# Mutating an antibody Fv against a Mesorhizobium HicB-like antitoxin

The target was a HicB-like antitoxin domain-containing protein from Mesorhizobium.

Target sequence: MKNYFALVDKDPDSAFGIRFPDIPGCFSAAGAAEDIVPNAIEALRLWAEDMLVPEPSVRKTIVALPDIRNALANGAQLVSVPLTGGK

Starting heavy and light chains, each numbered sequentially: VH: QVQLVQSGAEVKKPGASVKVSCKASGYTFTSYGMHWVRQAPGQGLEWVGWIFPALNETFYAQKFRGRVTMTRDTSISTAYMELSRLRSDDTAVYYCARGLRSVASPRGALDPWGRGTLVTVSS VL: QAVLTQPPSVSGAPGQRVTISCTGSSSINIGRSYVHWYQQLPGTAPKLLIYENNKRPSGVPDRFSGSKSGTSASLAITGLQAEDEADYYCQSYDFSTDEFVFGGGTQLTVL

Predicted starting complex, target first:
């Protein structure tokens, strides 16, 4: 089972925003914190139904990216999200 | 009930800009992508682009890059599309349409649609 | 330059079955992506009719059905009714440009 890091942030008057550094264009959102991981899992699964999914990067590689470092410095978080296969 | 209410019809001269609004209600505005699709008189549907409000991420069809800007105001659940340097062939009904699923997949279906905003560009 | 090709028009008598095809150009791999269908009644906005190849939203009668095989998708309408007279659009995704693509539309006439 492969796991991908999702970057999670929240602006005022907004749901949590969810993106995948390894998978540009794969987005999700959650109205409550408890929905972050379930919604991220669904987004990743739907992406994989239609698209090739690149190999996941390790945390060290992800946090070294300048845009990710800036986001984390401004209160974003990384969560680990499993790619659930067709079962 | 989920609704998308668009701004009223616009008449513009060539070279001007137009900004169309789309106010969402009945769902969590920031959790779904918002698409813009246009339809010239007697013609088919043409995708203009989309915005994902929670992330303020946008993607525009290549045909419109450089002339279109999509924005949103999350405090009033409203999406906007601005098209600049208007030409007569920009005359169309402009629809906003929500991504069907609460997941921002750009490959999904669109439901519901706004009623459309007629933009007429005439000299 | 991705194209989803639909017949420009189809017709049928009340009670009959009609089908509307949607075929992707080489740059659109319908086999890899979902196909969605929209109904547009005269003077109205499009309405989602079929999503993800063959699923019906709530409120859409089961006489509307969708299928996909290879590089082609099909919308079937059975028990044709006068109210079905509309334009029908397929929609998919162009993986080469990352853009949504609509078919050219099919005008259905009920005789």

All structures and binding effects were predicted by computer, and none was measured.

## Heavy Val103 to Lys; light Arg32 to Asn and Ser33 to Gly

This variant came out far behind the starting design in the prediction and could not be placed reliably on the target. Heavy Val103 had rested against target Glu42, Ala43 and Leu46, a partly nonpolar patch that may suit lysine poorly. Light Arg32 had hydrogen-bonded to the backbone of target Asp50, which the shorter asparagine might not reach, while light Ser33 had only grazed that residue.

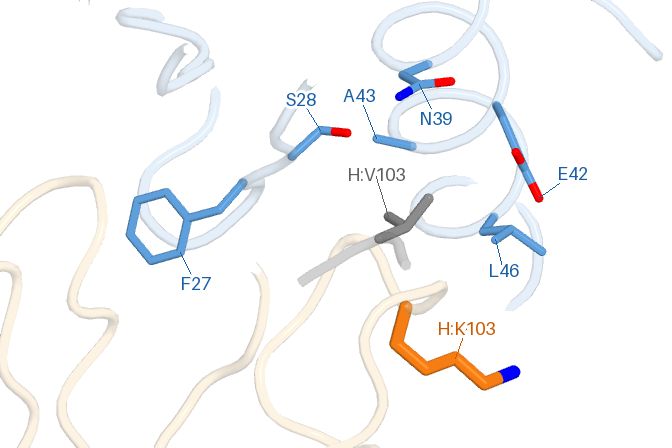
Heavy Val103 to Lys near target Glu42, Ala43 and Leu46, with the old side chain gray, the new one orange and target residues blue. Here and below, any dashes link polar atoms that lie close in one sampled model; the text goes by what most predictions agree on, which may be fewer bonds.

## Heavy Glu57 to Leu and Ser102 to Phe; light Phe95 to Leu

The modelled interaction became much weaker, with no dependable binding geometry. Leucine could not reproduce the salt bridge from heavy Glu57 to target Arg19, and it offered less surface than light Phe95 had presented to target Asp50 and Met51. A ring at heavy 102, where serine had just brushed target Ala29, may also have caused crowding.

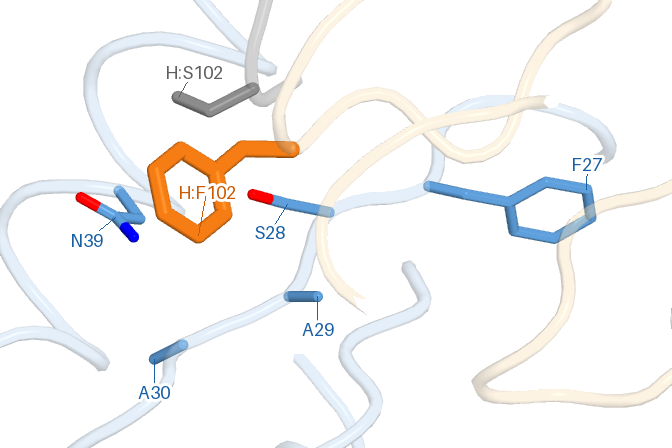
Heavy Ser102 to Phe, overlaid on the parent's pose near target Phe27, Ser28 and Ala29.

## Heavy Thr30 to Ser, Val103 to Ser and Pro106 to Arg

Together these mutations came out far ahead in the prediction, and the variant became the parent. Heavy Ser30 preserved threonine's contact with target Ser14 and its hydrogen bond to the Ala15 backbone. Heavy Ser103 exchanged valine's contacts for target Cys26 and Phe27, hydrogen-bonding to the Phe27 backbone through both its own backbone and its hydroxyl. Heavy Arg106 lay against target Trp47, whereas proline had lacked a steady partner.

Heavy Ala104 also shifted from target Phe27 to Leu46, and heavy Ser75 met target Asp13. Removing a rigid proline and a branched valine may have let CDR-H3, the third heavy-chain binding loop, settle against the target's strand, although no mutation was tested alone.

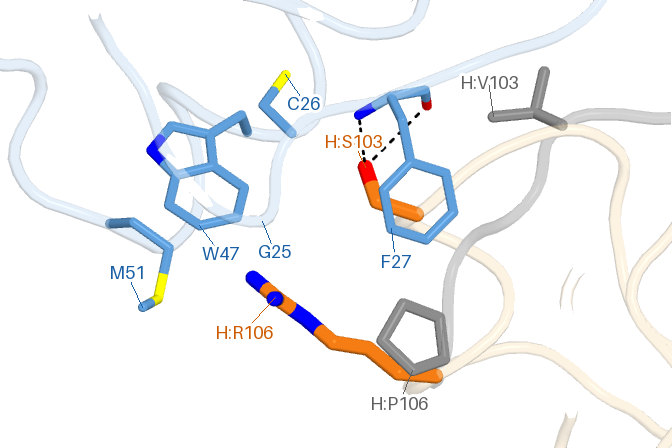
Heavy Val103 to Ser and Pro106 to Arg near target Cys26, Phe27 and Trp47, with the old binder overlaid on the new pose.

## Heavy Ser30 to Thr and Arg101 to Gln; light Phe95 to Gln

The prediction put this variant far behind its parent. Heavy Arg101 had contacted target Ser28 and Asn39 and formed a salt bridge with Glu42, but neutral glutamine only skimmed the surface. Heavy Thr30 kept serine's contacts, and light Gln95 still touched target Met51 while hydrogen-bonding to the Asp50 backbone. Light Arg32 lost its own bond to that backbone. Gains elsewhere, including heavy Arg107 against target Trp47 and Met51, apparently did not compensate.

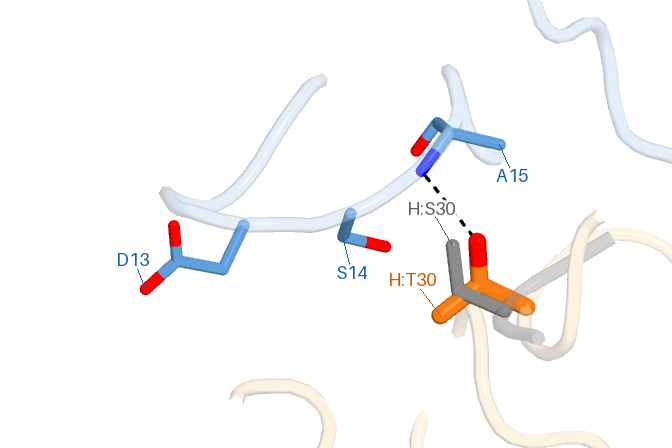
Heavy Ser30 to Thr beside target Asp13, Ser14 and Ala15.

## Heavy Leu55 to Asn, Arg106 to Ile and Arg107 to His; light Phe95 to Arg

Predicted binding weakened sharply, and no reliable complex emerged. Heavy Leu55 had covered target Gly17, Arg19 and Phe27, a job less suited to polar asparagine. Heavy Arg107 had formed salt bridges with target Glu49 and Asp50, which a shorter, mostly neutral histidine would struggle to keep. The other mutations may have disturbed packing at target Trp47 and Met51.

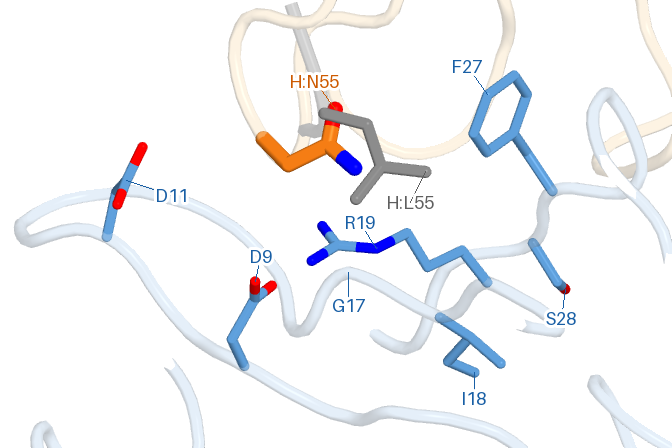
Heavy Leu55 to Asn near target Gly17, Arg19 and Phe27.

## Heavy Ser102 to Phe, Arg106 to Gln and Arg107 to Leu

This combination fell far behind in the prediction, leaving its placement uncertain. It removed the arginines facing target Trp47, Glu49 and Asp50, probably sacrificing attraction to that acidic patch. It also put a large ring where heavy Ser102 had fitted against target Ser28.

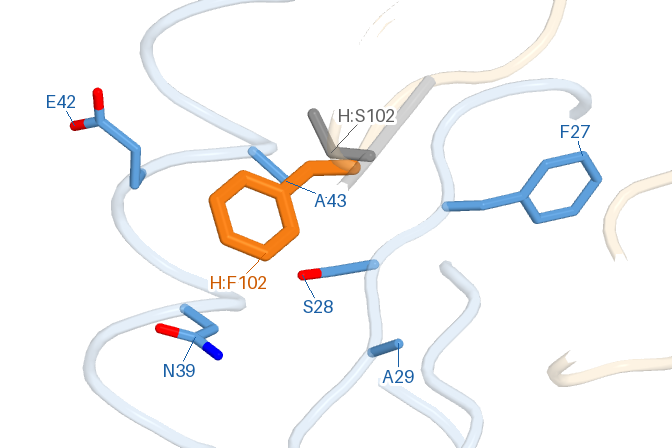
Heavy Ser102 to Phe near target Phe27, Ser28 and Asn39.

## Heavy Ser30 to Arg, Arg101 to Asn, Ser102 to Glu and Arg106 to Lys

A much weaker modelled interaction followed, without a trustworthy pose. Losing heavy Arg101 while adding glutamate next door could have turned attraction to target Glu42 into repulsion. Arginine at heavy 30 may have been too bulky beside target Ser14, and lysine at heavy 106 kept the charge but lacked arginine's flat end for packing against target Trp47.

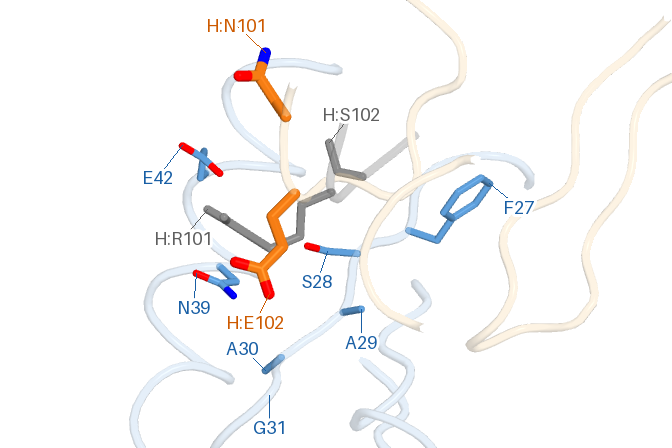
Heavy Ser102 to Glu and Arg101 to Asn, overlaid on the parent's pose near target Ser28, Asn39 and Glu42.

## Heavy Ser31 to Asp, Leu55 to Ile, Ser102 to Pro and Ser103 to Thr

The variant trailed far behind in the prediction and had no clear docking position. Heavy Ser31 had made only glancing contacts, but heavy Leu55 and Ser103 had both pressed against target Phe27. Isoleucine and threonine resemble the residues they replaced, yet branch next to the backbone, which can spoil a close fit. Proline might also have distorted the loop beside target Ser28.

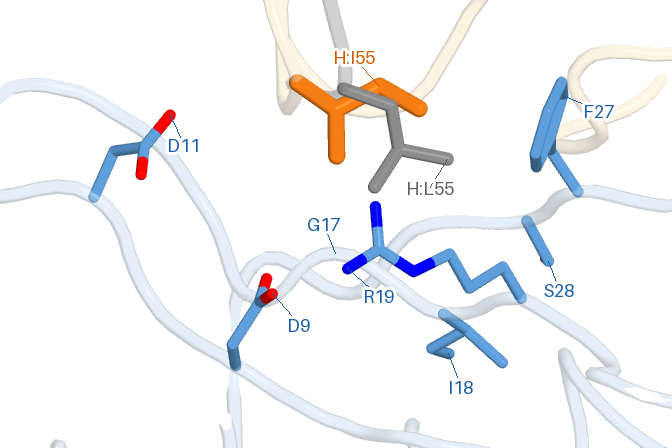
Heavy Leu55 to Ile beside target Gly17, Arg19 and Phe27.

## Heavy Thr28 to Tyr and Arg106 to Met; light Arg32 to Leu

Here the modelled interaction got weaker. Heavy Tyr28 settled against target Ala15 and Gly31, where threonine had hardly made contact. However, heavy Met106 did not hold arginine's contact with target Trp47, and light Leu32 had no side-chain donor for the backbone of target Asp50. Those losses plausibly outweighed the added packing.

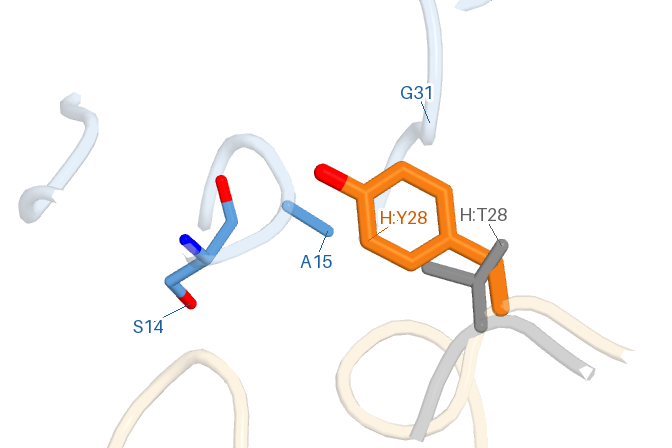
Heavy Thr28 to Tyr near target Ser14, Ala15 and Gly31.

## Heavy Ser30 to Thr, Leu55 to Asp and Ser102 to Pro; light Phe95 to Tyr

These mutations left the variant far behind in the prediction, with its pose unresolved. Aspartate brought a charge to the spot where heavy Leu55 had covered target Gly17 and Phe27, and proline may have constrained the loop at target Ser28. The milder changes, facing target Ser14 and Asp50, could not be judged separately.

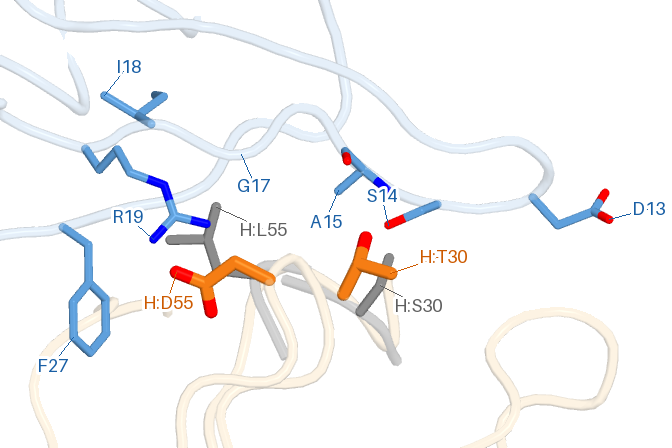
Heavy Leu55 to Asp and Ser30 to Thr, overlaid on the parent's pose near target Ser14, Gly17 and Phe27.

## Heavy Thr28 to Ser and Gly33 to Phe; light Ile30 to Leu and Phe95 to Tyr

The modelled interaction got stronger, and all four mutations passed into the new parent. Heavy Phe33 reached target Phe27, adding aromatic packing where glycine had made no steady contact. Light Tyr95 retained the ring's contacts with target Asp50 and Met51 and added a hydrogen bond to Asp50. Either gain could have helped, despite a lost hydrogen bond from heavy Thr74 to the backbone of target Asp13.

Heavy position 28 still only brushed target Ala15, and light position 30 remained without a steady partner. Light Phe95 to Tyr had also appeared in the preceding variant, showing how little a combined result can reveal about one mutation.

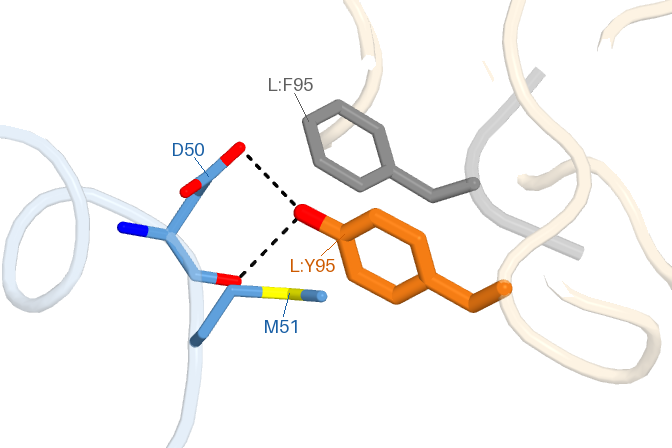
Light Phe95 to Tyr beside target Asp50 and Met51.

## Heavy Leu55 to Gly, Ala104 to Ile, Arg106 to Tyr and Arg107 to Phe

Against the new parent, predicted binding was much weaker and the complex poorly defined. Glycine removed the side chain covering target Gly17, Arg19 and Phe27, while phenylalanine could not replace heavy Arg107's salt bridges to target Glu49 and Asp50. Heavy Ala104 and Arg106 had touched the target only lightly in this parent, so their part was less clear.

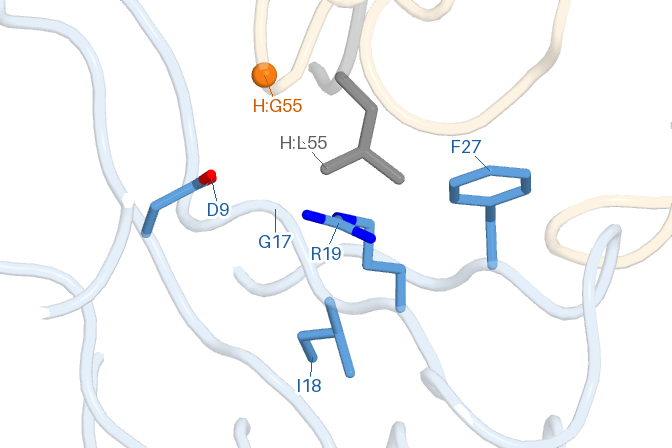
Heavy Leu55 to Gly near target Gly17, Arg19 and Phe27.

## Heavy Ser30 to Gly and Glu57 to Asp; light Tyr34 to Phe

This set finished far behind the parent in the prediction. Heavy Gly30 lost serine's contact with target Ser14 and its hydrogen bond to the Ala15 backbone. Heavy Asp57 still lay against target Phe27, and light Phe34 merely traded a faint contact with target Glu49 for one with Asp50. The missing hydroxyl at heavy 30 was the most visible explanation, though it was not isolated.

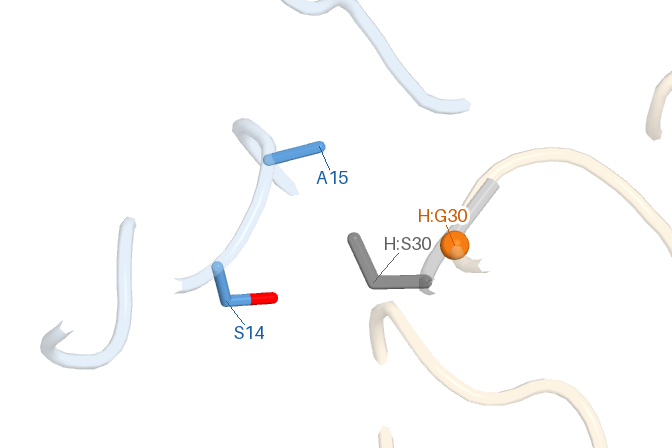
Heavy Ser30 to Gly beside target Ser14 and Ala15.

## Heavy Phe33 to Gly, Leu55 to Asn and Ser103 to Gly

The modelled interaction weakened greatly, and no convincing arrangement was found. Heavy Phe33 and Leu55 had both contacted target Phe27, so replacing them probably stripped away part of its nonpolar cover. Glycine at heavy 103 may also have loosened the loop where serine had met target Ser28.

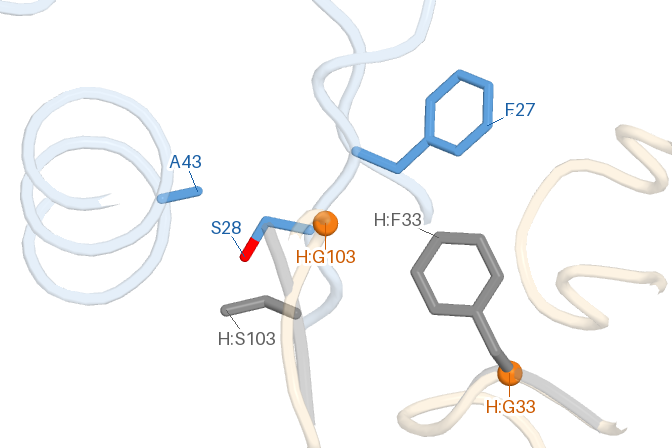
Heavy Ser103 to Gly and Phe33 to Gly, overlaid on the parent's pose near target Phe27 and Ser28.

## Heavy Ala54 to Lys, Leu55 to Asp, Glu57 to Val and Arg106 to Ser

In the prediction, this variant landed far behind and lacked a settled pose. Heavy Ala54 had sat close to target Asp9, Asp11 and Ser14 through Gly17, possibly leaving too little room for lysine despite the nearby acids. Heavy Leu55 and Glu57 had both touched target Phe27, and aspartate was probably a poor substitute for leucine there. Heavy Arg106 had little contact to lose.

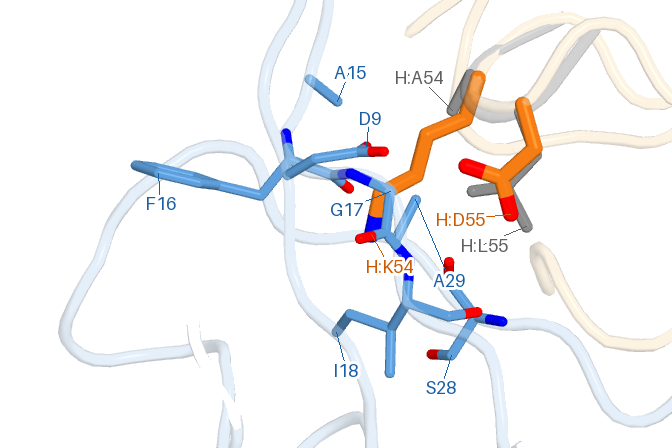
Heavy Leu55 to Asp and Ala54 to Lys, overlaid on the parent's pose near target Asp9, Phe16 and Gly17.

## Heavy Ala54 to Arg, Arg101 to Leu and Arg107 to Thr; light Tyr95 to Trp

Computed binding became far weaker, with no reliable structure to inspect. Arginine may have crowded the space between heavy 54 and target Ser14 through Gly17. Threonine lacked heavy Arg107's charge and tryptophan lacked light Tyr95's hydroxyl, so both partners of target Asp50 were altered. Heavy Arg101 had only grazed target Leu46 in this parent.

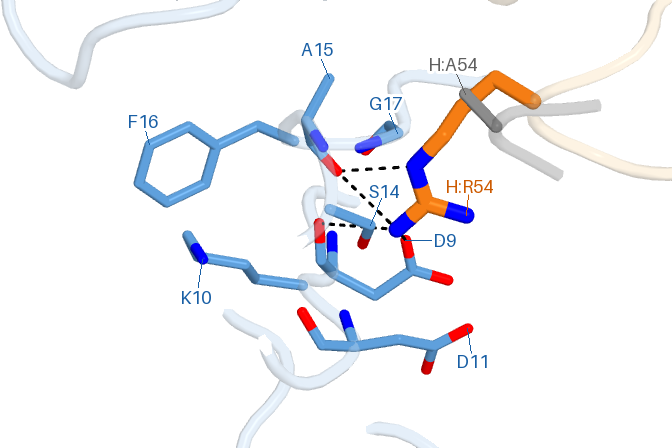
Heavy Ala54 to Arg near target Asp9, Asp11 and Ser14.

## Heavy Ser31 to Trp, Phe52 to Leu and Ala54 to Ile

This variant came out far behind in the prediction, and its orientation was uncertain. Heavy Ser31 and Ala54 had both skimmed target Ala15 and Ala29, so larger side chains might have held the surfaces apart. Leucine also removed the ring that heavy Phe52 had set against target Phe27 and Ser28.

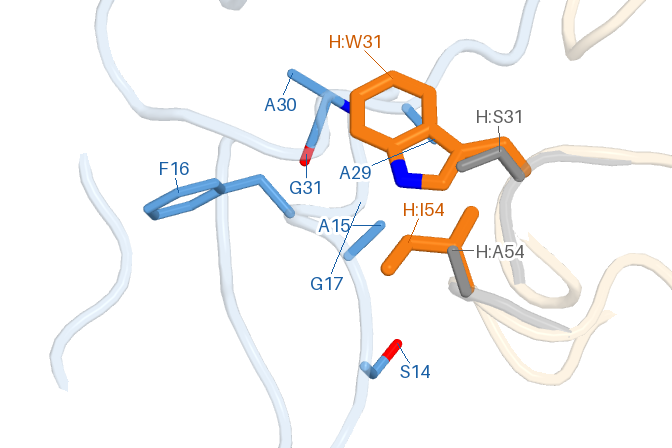
Heavy Ser31 to Trp and Ala54 to Ile, overlaid on the parent's pose near target Ala15, Gly17 and Ala29.

## The resulting design and what the predictions favored

The best design carried heavy Thr28 to Ser, Thr30 to Ser, Gly33 to Phe, Val103 to Ser and Pro106 to Arg, plus light Ile30 to Leu and Phe95 to Tyr. It came out far ahead of the start in the prediction, with a confidently modelled interface.

Final sequences: VH: QVQLVQSGAEVKKPGASVKVSCKASGYSFSSYFMHWVRQAPGQGLEWVGWIFPALNETFYAQKFRGRVTMTRDTSISTAYMELSRLRSDDTAVYYCARGLRSSASRRGALDPWGRGTLVTVSS VL: QAVLTQPPSVSGAPGQRVTISCTGSSSINLGRSYVHWYQQLPGTAPKLLIYENNKRPSGVPDRFSGSKSGTSASLAITGLQAEDEADYYCQSYDYSTDEFVFGGGTQLTVL

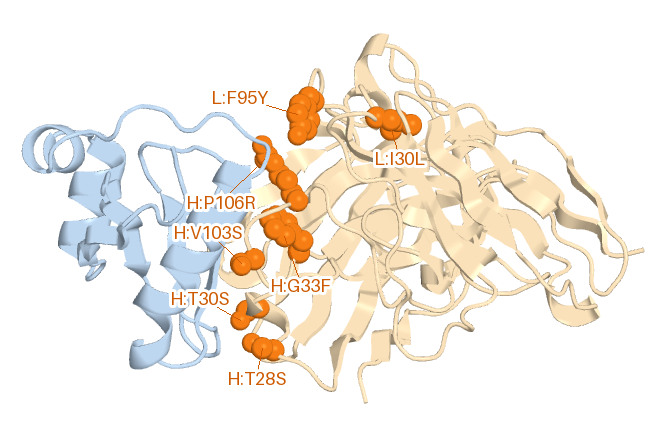
The final complex, with the target pale blue, the binder pale orange and side chains that differ from the start as orange spheres.

The predictions favored aromatic and nonpolar cover around target Phe27, supplied by heavy Phe33, Trp50, Phe52 and Leu55, with heavy Glu57 alongside. At target Glu49, Asp50 and Met51, they favored the positive charge of heavy Arg107 and the hydroxyl-bearing ring of light Tyr95. Small hydroxyl side chains suited heavy 30, which bonded to the backbone of target Ala15, and heavy 103, beside target Ser28. The framework took part too: heavy Arg72 formed a salt bridge with target Asp11, while heavy Thr74 and Ser75 touched target Ser14 and Asp13.

Because mutations always came in groups, these preferences remained inferences. Within that limit, the predictions favored avoiding bulk at heavy 54, a ring or proline at heavy 102, glycine at heavy 30, replacement of heavy Leu55, and loss of the positive charge at heavy 107.